Design review of a minibinder against a Paenibacillus DUF5348 domain-containing protein

Target sequence: MRRQWLPMTYDRNGAWWVVEIEGRKVGFHCGEYLLMHIREGLEVACRIEMDRDWYVVMSENAQFYLKNKQTYWVEI

Starting binder sequence: QLIFATAPLNPDDPTDQLLVIFDPKNGTATAIAGGGVVVFENLDELEATVEEFANADEDDEDEERYSVSEIIRRAREAVREYRRRHQ

Predicted complex (target, then binder):
């Protein structure tokens, strides 16, 4: 069985993180949820937020800041 | 129930951080830094690796050392709590 992970990349024109859905770039808004692929066998439910920098909230006290040059693999 | 902890690695760049994800069910610790992902079979292996870096780093900047040590402390407390609940 094959899990379909989408590449999430930083779009400098819109200053937000995007995935491609049906040939179209779709940007994330603050408060949206995603499932982030960390490694095989480890997926983390996150809420994406923006406050000076983009980050995902993984738990009450764990905020992971996204690096703009990095590609993250997600499911929405 | 995963346990998450973060610590800064660079005071000039808040996106330069260490994220540790500990899974009490299988005992694995996953560390994420600088776009890299490293998996440790257990928390002891992670702690030993962190201690090796700390011993090799002659720079005694307490904030960075304390942050990594704090991650290890939090993870060990979470393991103790998990074991207590499942005895």
């Amino acid at each position: 069985m094959r899990r379909q992970w989408l590449p999430m990349t930083y779009d400098r024109n819109g200053a937000w993180w995007v995935v491609e859905i049906e040939g179209r770039k779709v940007g994330f808004h603050c408060g949206e949820y995603l499932l982030m692929h960390i490694r095989e066998g480890l997926e983390v439910a996150c809420r994406i937020e923006m406050d000076r920098d983009w980050y995902v909230v993984m738990s009450e006290n764990a905020q992971f800041y996204l690096k703009n040059k990095q590609t993250y693999w997600v499911e929405i | 129930q995963l346990i998450f902890a973060t610590a800064p690695l660079n005071p000039d760049d808040p996106t330069d951080q260490l994220l540790v994800i500990f899974d009490p069910k299988n005992g694995t610790a996953t560390a994420i830094a600088g776009g890299g992902v490293v998996v440790f079979e257990n928390l002891d292996e992670l702690e030993a690796t962190v201690e090796e870096f700390a011993n090799a780093d002659e720079d005694d900047e307490d904030e960075e050392r304390y942050s990594v040590s704090e991650i290890i402390r939090r993870a060990r407390e979470a393991v103790r709590e998990y074991r207590r609940r499942h005895q």

All structures and outcomes here were computed rather than measured, and real binding may differ.

1. The first step combined Phe4Arg and Leu19Ala, and predicted affinity stayed about the same, so the starting design remained the reference. In the binder's first strand, Phe4 had rested against target Val44, Met58, Ser59 and Ala62; arginine kept only Met58, adding a hydrogen bond to its backbone. Ala19, in the second strand, lost target Met58 but retained Phe64. Binder Thr6 replaced Gln17 in bonding to the target's Gln63 backbone. New polar contacts may have offset the lost hydrophobic ones.

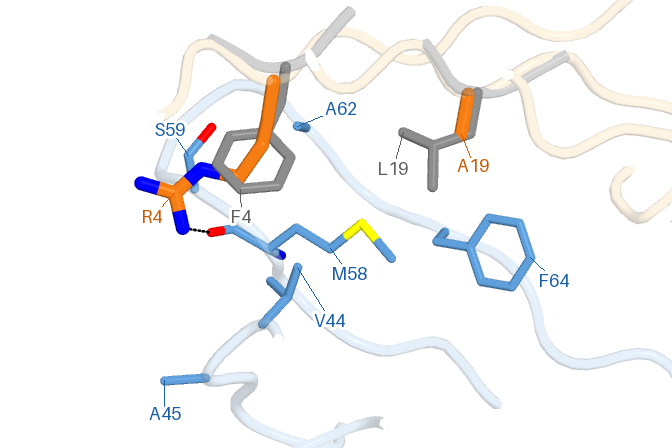
Phe4Arg and Leu19Ala with target Val44, Met58 and Phe64, showing old side chains in gray, new ones in orange and target residues in blue. In every panel, a dashed line is a polar contact in that particular model; the text follows the consensus of the predictions, so the two can differ.

2. Grafting Phe4Leu, Ile21Met and Gly35His onto the reference loosened its predicted grip, and they were dropped. Leu4 no longer reached target Val44 or Ala62, while Met21 met target Ile38 and Leu42 as isoleucine had. His35, in a binder loop, only grazed target Lys67 and Gln70. Binder Gln17 lost its backbone bond to the target, but that had also happened in step 1 without a net penalty.

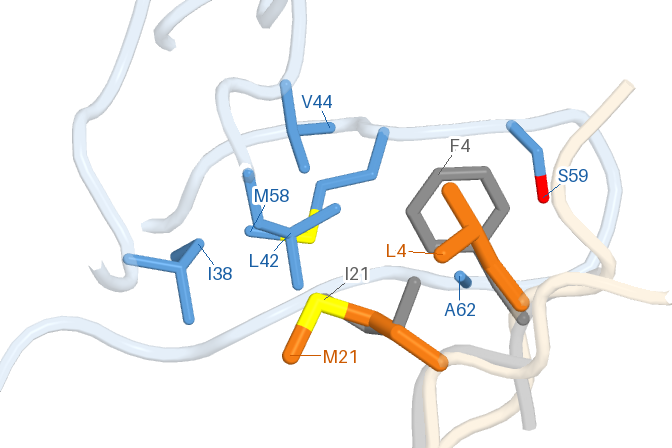
Phe4Leu and Ile21Met with target Ile38, Leu42, Val44 and Met58.

3. With Pro8Ile and Val37Ile, binding was expected to be essentially unchanged, and the reference stood. Ile8 came just within reach of target Tyr65. In the binder's fourth strand, the longer Ile37 turned a glancing contact with target Ile38 into a firm one. Binder Gln17 again let go of the target's Gln63 backbone.

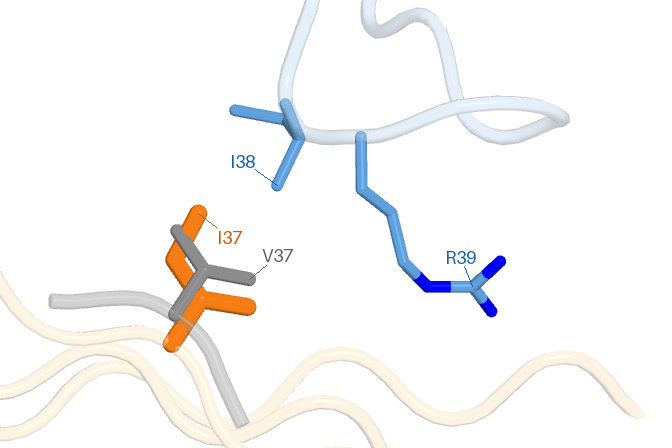
Val37Ile with target Ile38 and Arg39.

4. Ala5Leu, Asp59Glu and Glu64Val together raised predicted affinity, and this design became the reference. None of these binder positions, in the first strand, a loop and the second helix respectively, held a lasting contact with the target before or after. Binder Leu2 and Thr6 actually eased away from target Leu42 and Ala62, so the contacts did not explain the gain.

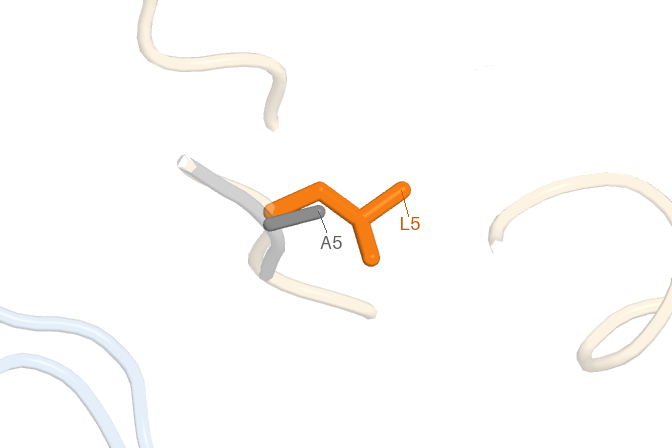
Ala5Leu, with no target residue near enough to be drawn.

5. Adding Leu2Arg, Asp16Asn and Gln17Arg weakened the modelled hold on the target, and the reference was kept. Arg2 gained a hydrogen bond to the target's Gly41 backbone, but Asn16 drifted from target Lys67, and Arg17, in the second strand, lost target Phe64 while keeping Tyr65. The neighbouring binder loop also shifted: Pro14 left target Tyr65, and Thr15 lost its hydrogen bond to target Lys67. These losses probably outweighed the new bond.

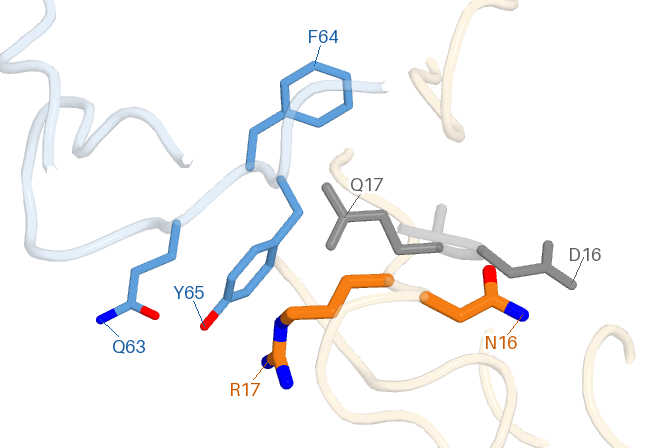
Gln17Arg and Asp16Asn with target Gln63, Phe64 and Tyr65.

6. If Gln17Met, Leu19Met and Thr30Ile were made, binding would probably be severely compromised, so none was retained. Met19 preserved leucine's contacts, but Met17 lost target Phe64, and binder Pro14 again left target Tyr65. In the third strand, Ile30 still lay against target Arg39 and Leu42, but lacked the hydroxyl through which threonine had bonded to the arginine. Either site could have caused the decline.

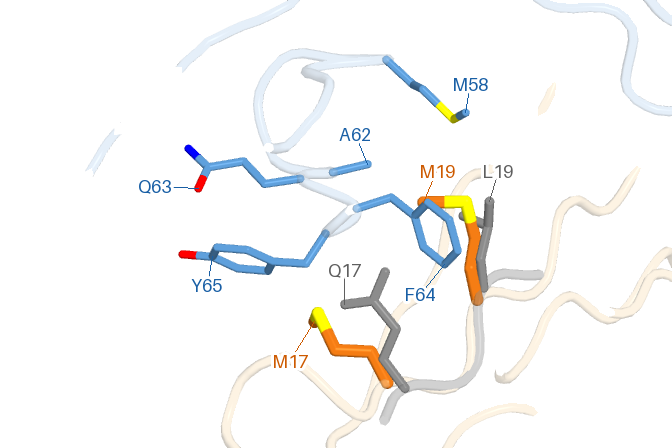
Gln17Met and Leu19Met with target Met58, Phe64 and Tyr65.

7. Phe4Tyr, Val68Ala and Ile71Leu left predicted affinity about level and were not adopted. Tyr4 covered the same target residues as phenylalanine, Val44, Met58, Ser59 and Ala62, suggesting that this patch had room for a hydroxyl. Binder positions 68 and 71, in the second helix, stayed clear of the target.

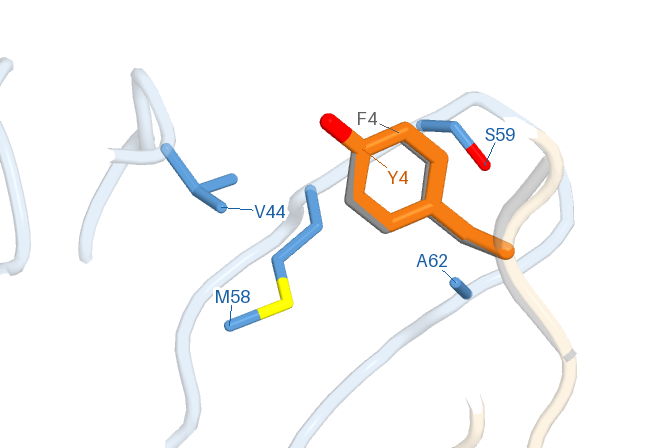
Phe4Tyr with target Val44, Met58, Ser59 and Ala62.

8. Introducing Phe4Leu, Ile32Thr and Gly35Arg greatly loosened the computed grip, and the set was discarded. Leu4 lost target Ala62 but gained a backbone hydrogen bond to target Ser59. In the third strand, Ile32 had spanned target Ile38 and Phe64, and the smaller, more polar threonine held neither. Arg35 found no partner. Uncovering those hydrophobic target residues was a plausible cause, though not an isolated one.

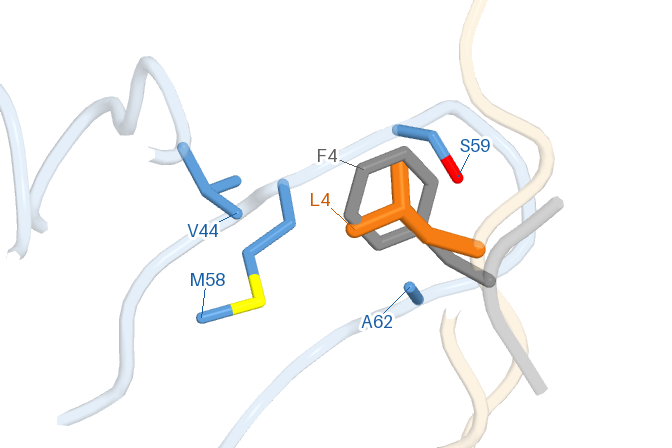
Phe4Leu with target Val44, Met58, Ser59 and Ala62.

9. With Thr30Glu and Gly35Phe, binding was expected to suffer badly, and the reference stayed. Glu30 formed a salt bridge with target Arg39 but gave up threonine's close fit against that residue and target Leu42. Phe35 did not engage the target, and binder Ile21 and Ile32 both came away from target Ile38. An ion pair apparently could not make up for the disrupted hydrophobic contacts.

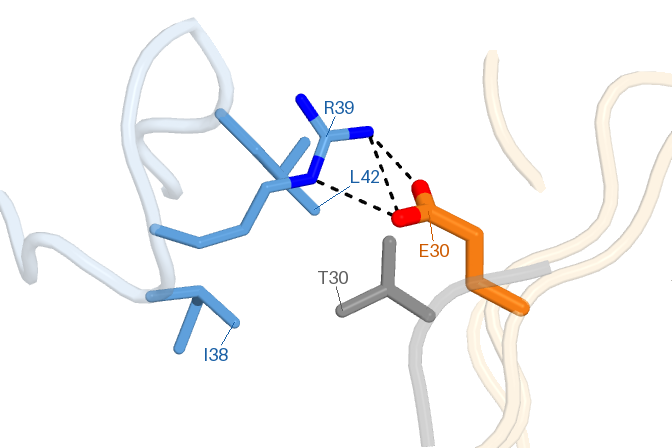
Thr30Glu with target Ile38, Arg39 and Leu42.

10. Leu2Met, Pro14Ala and Leu19Ile lowered predicted affinity and were set aside. Met2 skimmed target Leu42 much as leucine had. Ala14 scarcely reached target Tyr65, where the proline ring had rested, while binder Thr15 lost its bond to target Lys67 and Gln17 left target Phe64 and Tyr65. Ile19 lost target Met58, but so had alanine in step 1 at no net cost, making the disturbance around Tyr65 the likelier explanation.

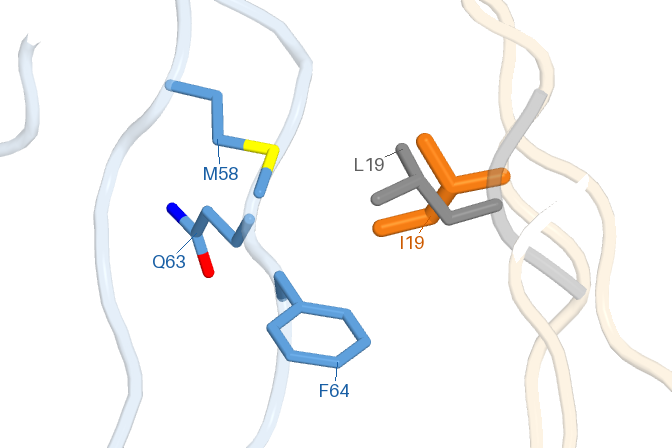
Leu19Ile with target Met58, Gln63 and Phe64.

11. Placing Asp16Asn, Gly35Ala and Val39Ile on the reference sharply weakened its modelled grip, and they were not kept. The contacts gave no explanation: binder Ile39 met target Arg39 as valine had, and the other positions remained peripheral. However, this was another unfavorable design lacking Gly35. Glycine can adopt backbone angles that strain other residues, and the binder's loop may have needed that freedom.

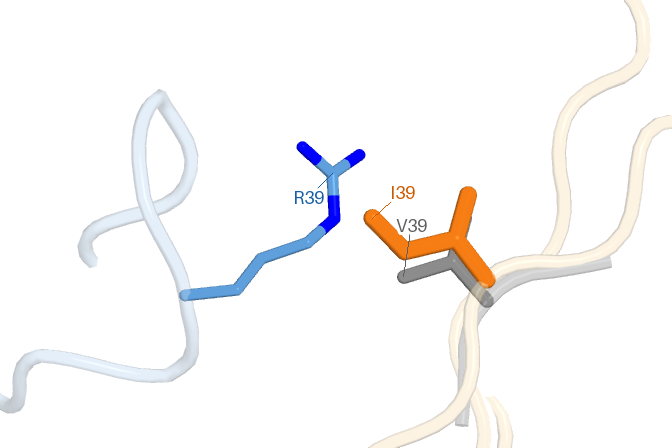
Val39Ile with target Arg39.

12. If Asp60Leu and Ile71Leu were made, binding would probably improve, and the pair was carried forward into a new reference. Binder position 60, in a loop, and position 71, in the second helix, both lay off the interface, so the contacts offered no reason. Ile71Leu had appeared in the neutral step 7, which hinted at a role for Asp60Leu, but the accompanying substitutions differed.

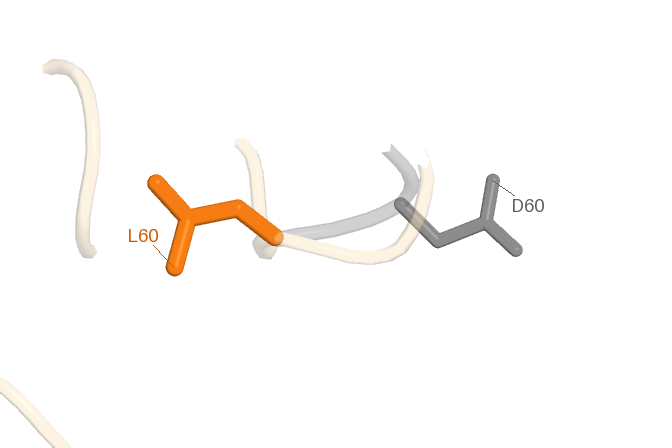
Asp60Leu, with no target residue within drawing distance.

13. Gln17Tyr and Thr28Tyr cut predicted affinity steeply and were dropped. In the reference, binder Gln17 now lay against target Phe64 and Tyr65 and hydrogen-bonded to the Tyr65 backbone. Tyrosine kept only the nonbonded contact with Tyr65, while binder Pro14 and Thr15 pulled back from target Tyr65 and Lys67 respectively. Tyr28 remained at the fringe of target Arg39. The ring at position 17 probably fitted poorly beside the loop.

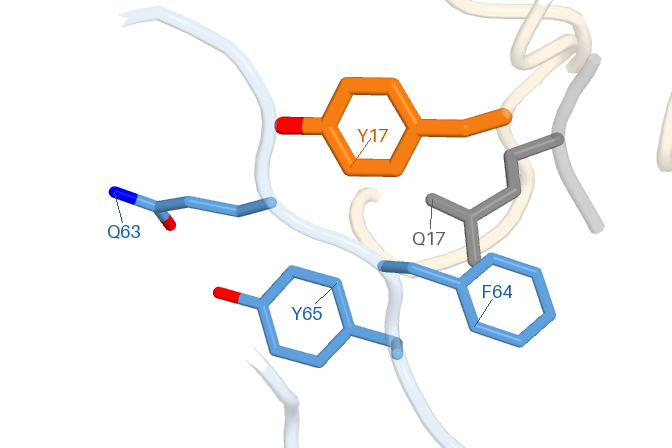
Gln17Tyr with target Gln63, Phe64 and Tyr65.

14. Grafting on Thr15Tyr, Ile32Glu and Val39Ala loosened the expected grip considerably, leaving the reference in place. Tyr15 kept target Tyr65 but exchanged a hydrogen bond to target Lys67 for one to Asp53. Glu32 retained target Phe64 and lost Ile38, while binder Ala39 still touched target Arg39. As in step 8, a polar residue at position 32 seemed ill suited to its hydrophobic neighbours, though the loop change could also have contributed.

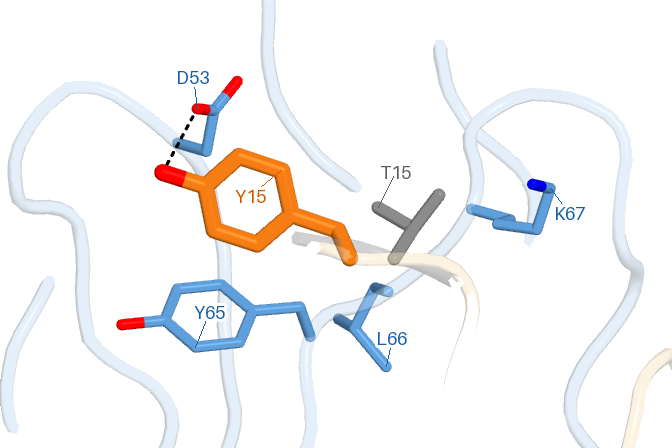
Thr15Tyr with target Asp53, Tyr65 and Lys67.

15. With Leu2Glu and Pro14Arg, modelled binding was largely unaffected, and the reference was retained. Glu2 stayed at the edge of target Leu42. Arg14 preserved the contact with target Tyr65 and added a salt bridge to target Asp53 and a hydrogen bond to the Asp51 backbone. Such polar contacts compete with water, which may explain why they brought no net gain.

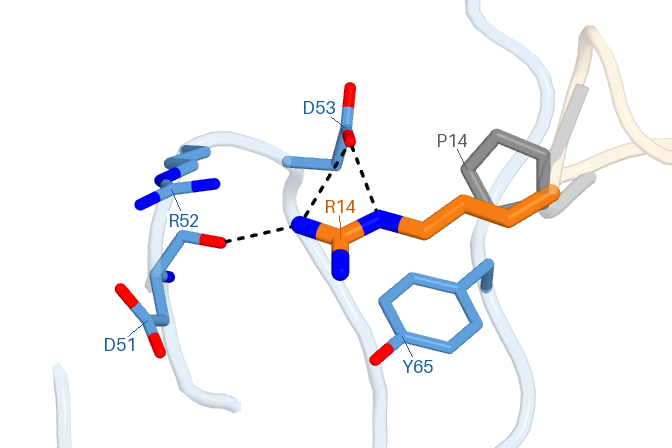
Pro14Arg with target Asp51, Asp53 and Tyr65.

16. Gln17Thr and Arg83Leu reduced predicted affinity and were not taken forward. Thr17, probably too short for the site, lost glutamine's contacts with target Phe64 and Tyr65, including the backbone bond. Binder Pro14 left target Tyr65, and Thr15 moved from target Lys67 toward Asp53. Binder position 83, in the second helix, was remote from the target either way.

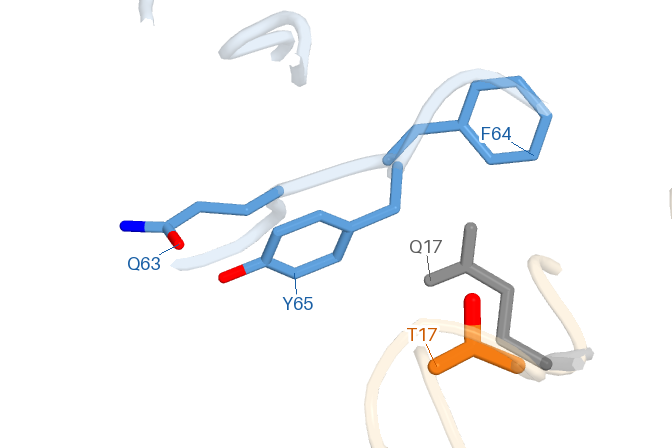
Gln17Thr with target Gln63, Phe64 and Tyr65.

17. Adding Gln17Glu and Glu45Thr greatly weakened the computed hold, and the reference stood. Glu17 kept target Phe64 and the bond to the Tyr65 backbone, yet neither it nor binder Pro14 still nestled against Tyr65. Binder Asp13 gained a salt bridge to target Lys67, and position 45, in the first helix, stayed off the interface. The backbone bond alone seemed insufficient, perhaps because a carboxylate is costlier to bury than an amide.

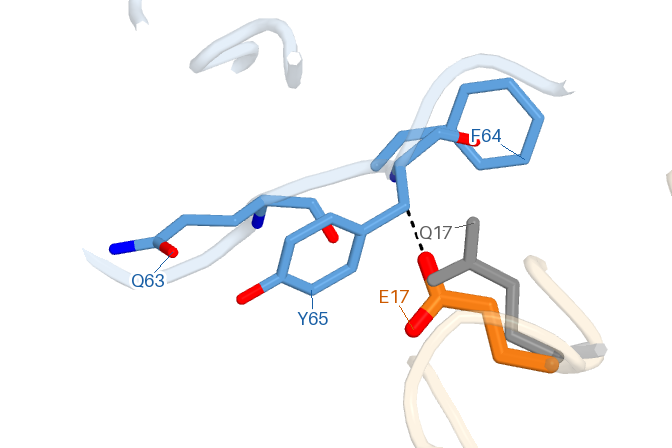
Gln17Glu with target Gln63, Phe64 and Tyr65.

18. If Gln17Tyr and Leu19Ile were made, binding would probably be heavily compromised, so both were left out. Tyr17 lost target Phe64 and Tyr65 and merely brushed Gln63, while Ile19 lost target Met58. Binder Pro14 and Thr15 again released target Tyr65 and Lys67 respectively. The resemblance to step 13 pointed toward position 17.

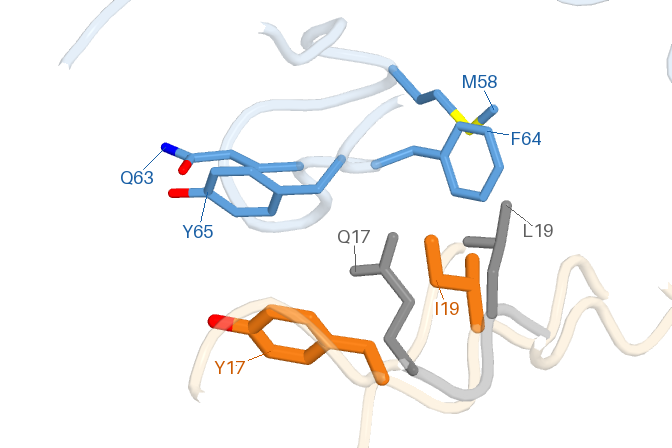
Leu19Ile and Gln17Tyr with target Met58, Phe64 and Tyr65.

19. Phe4Pro and Ser69Arg raised predicted affinity and entered the reference. The compact Pro4 kept target Met58, Ser59 and Ala62, and binder Ile21 took over the contact with target Val44. Binder Leu2 settled against target Leu42, although Ile32 lost target Phe64. Arg69, in the second helix, did not reach the target. Removing the aromatic ring may have let neighbouring side chains close in, but neither substitution was tested alone.

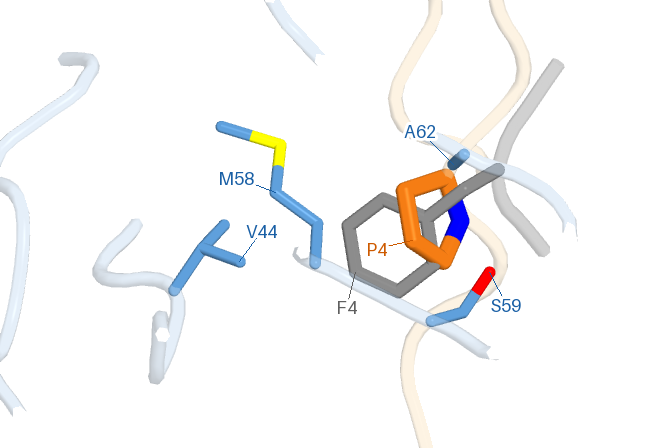
Phe4Pro with target Val44, Met58, Ser59 and Ala62.

The design from step 19 was the best overall, with a confidently modelled interface and far better predicted binding than the start. It carried Phe4Pro, Ala5Leu, Asp59Glu, Asp60Leu, Glu64Val, Ser69Arg and Ile71Leu.

Final binder sequence: QLIPLTAPLNPDDPTDQLLVIFDPKNGTATAIAGGGVVVFENLDELEATVEEFANADEELEDEVRYSVRELIRRAREAVREYRRRHQ

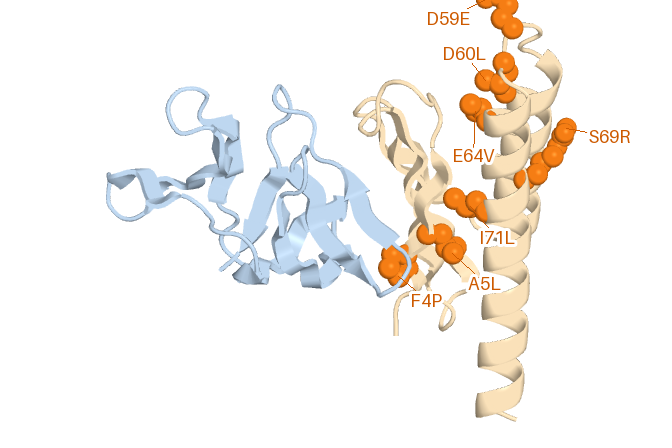
The final complex, with the target in pale blue, the binder in pale orange and side chains that differ from the start as orange spheres.

The predictions favored a binder sheet laying hydrophobic side chains across target Ile38, Leu42, Val44, Met58 and Phe64. Leu19, Ile21 and Ile32 supplied much of that surface, and designs with a polar residue at position 32 fared much worse. Position 4 accommodated proline, phenylalanine or tyrosine, all of which reached target Met58, Ser59 and Ala62. Arginine was tolerated there alongside Ala19, whereas leucine appeared only in weaker designs.

Around that surface, the models favored small or neutral polar residues. Binder Thr30 both hydrogen-bonded to target Arg39 and fitted against Leu42, with binder Val39 also supporting the arginine. Binder Gln17 met target Phe64 and Tyr65, while Pro14 and Thr15 held target Tyr65 and Lys67. Every design that replaced Gln17 lost the contact between Pro14 and Tyr65 and was predicted to bind less well.

The predictions therefore argued against replacing binder Gln17, Thr30 or Ile32, adding a side chain at Gly35, or trading a close fit for a salt bridge. Of the retained substitutions only Phe4Pro touched the target, so positions away from the interface also appeared worth varying. Because substitutions always came in groups, these preferences remained inferences.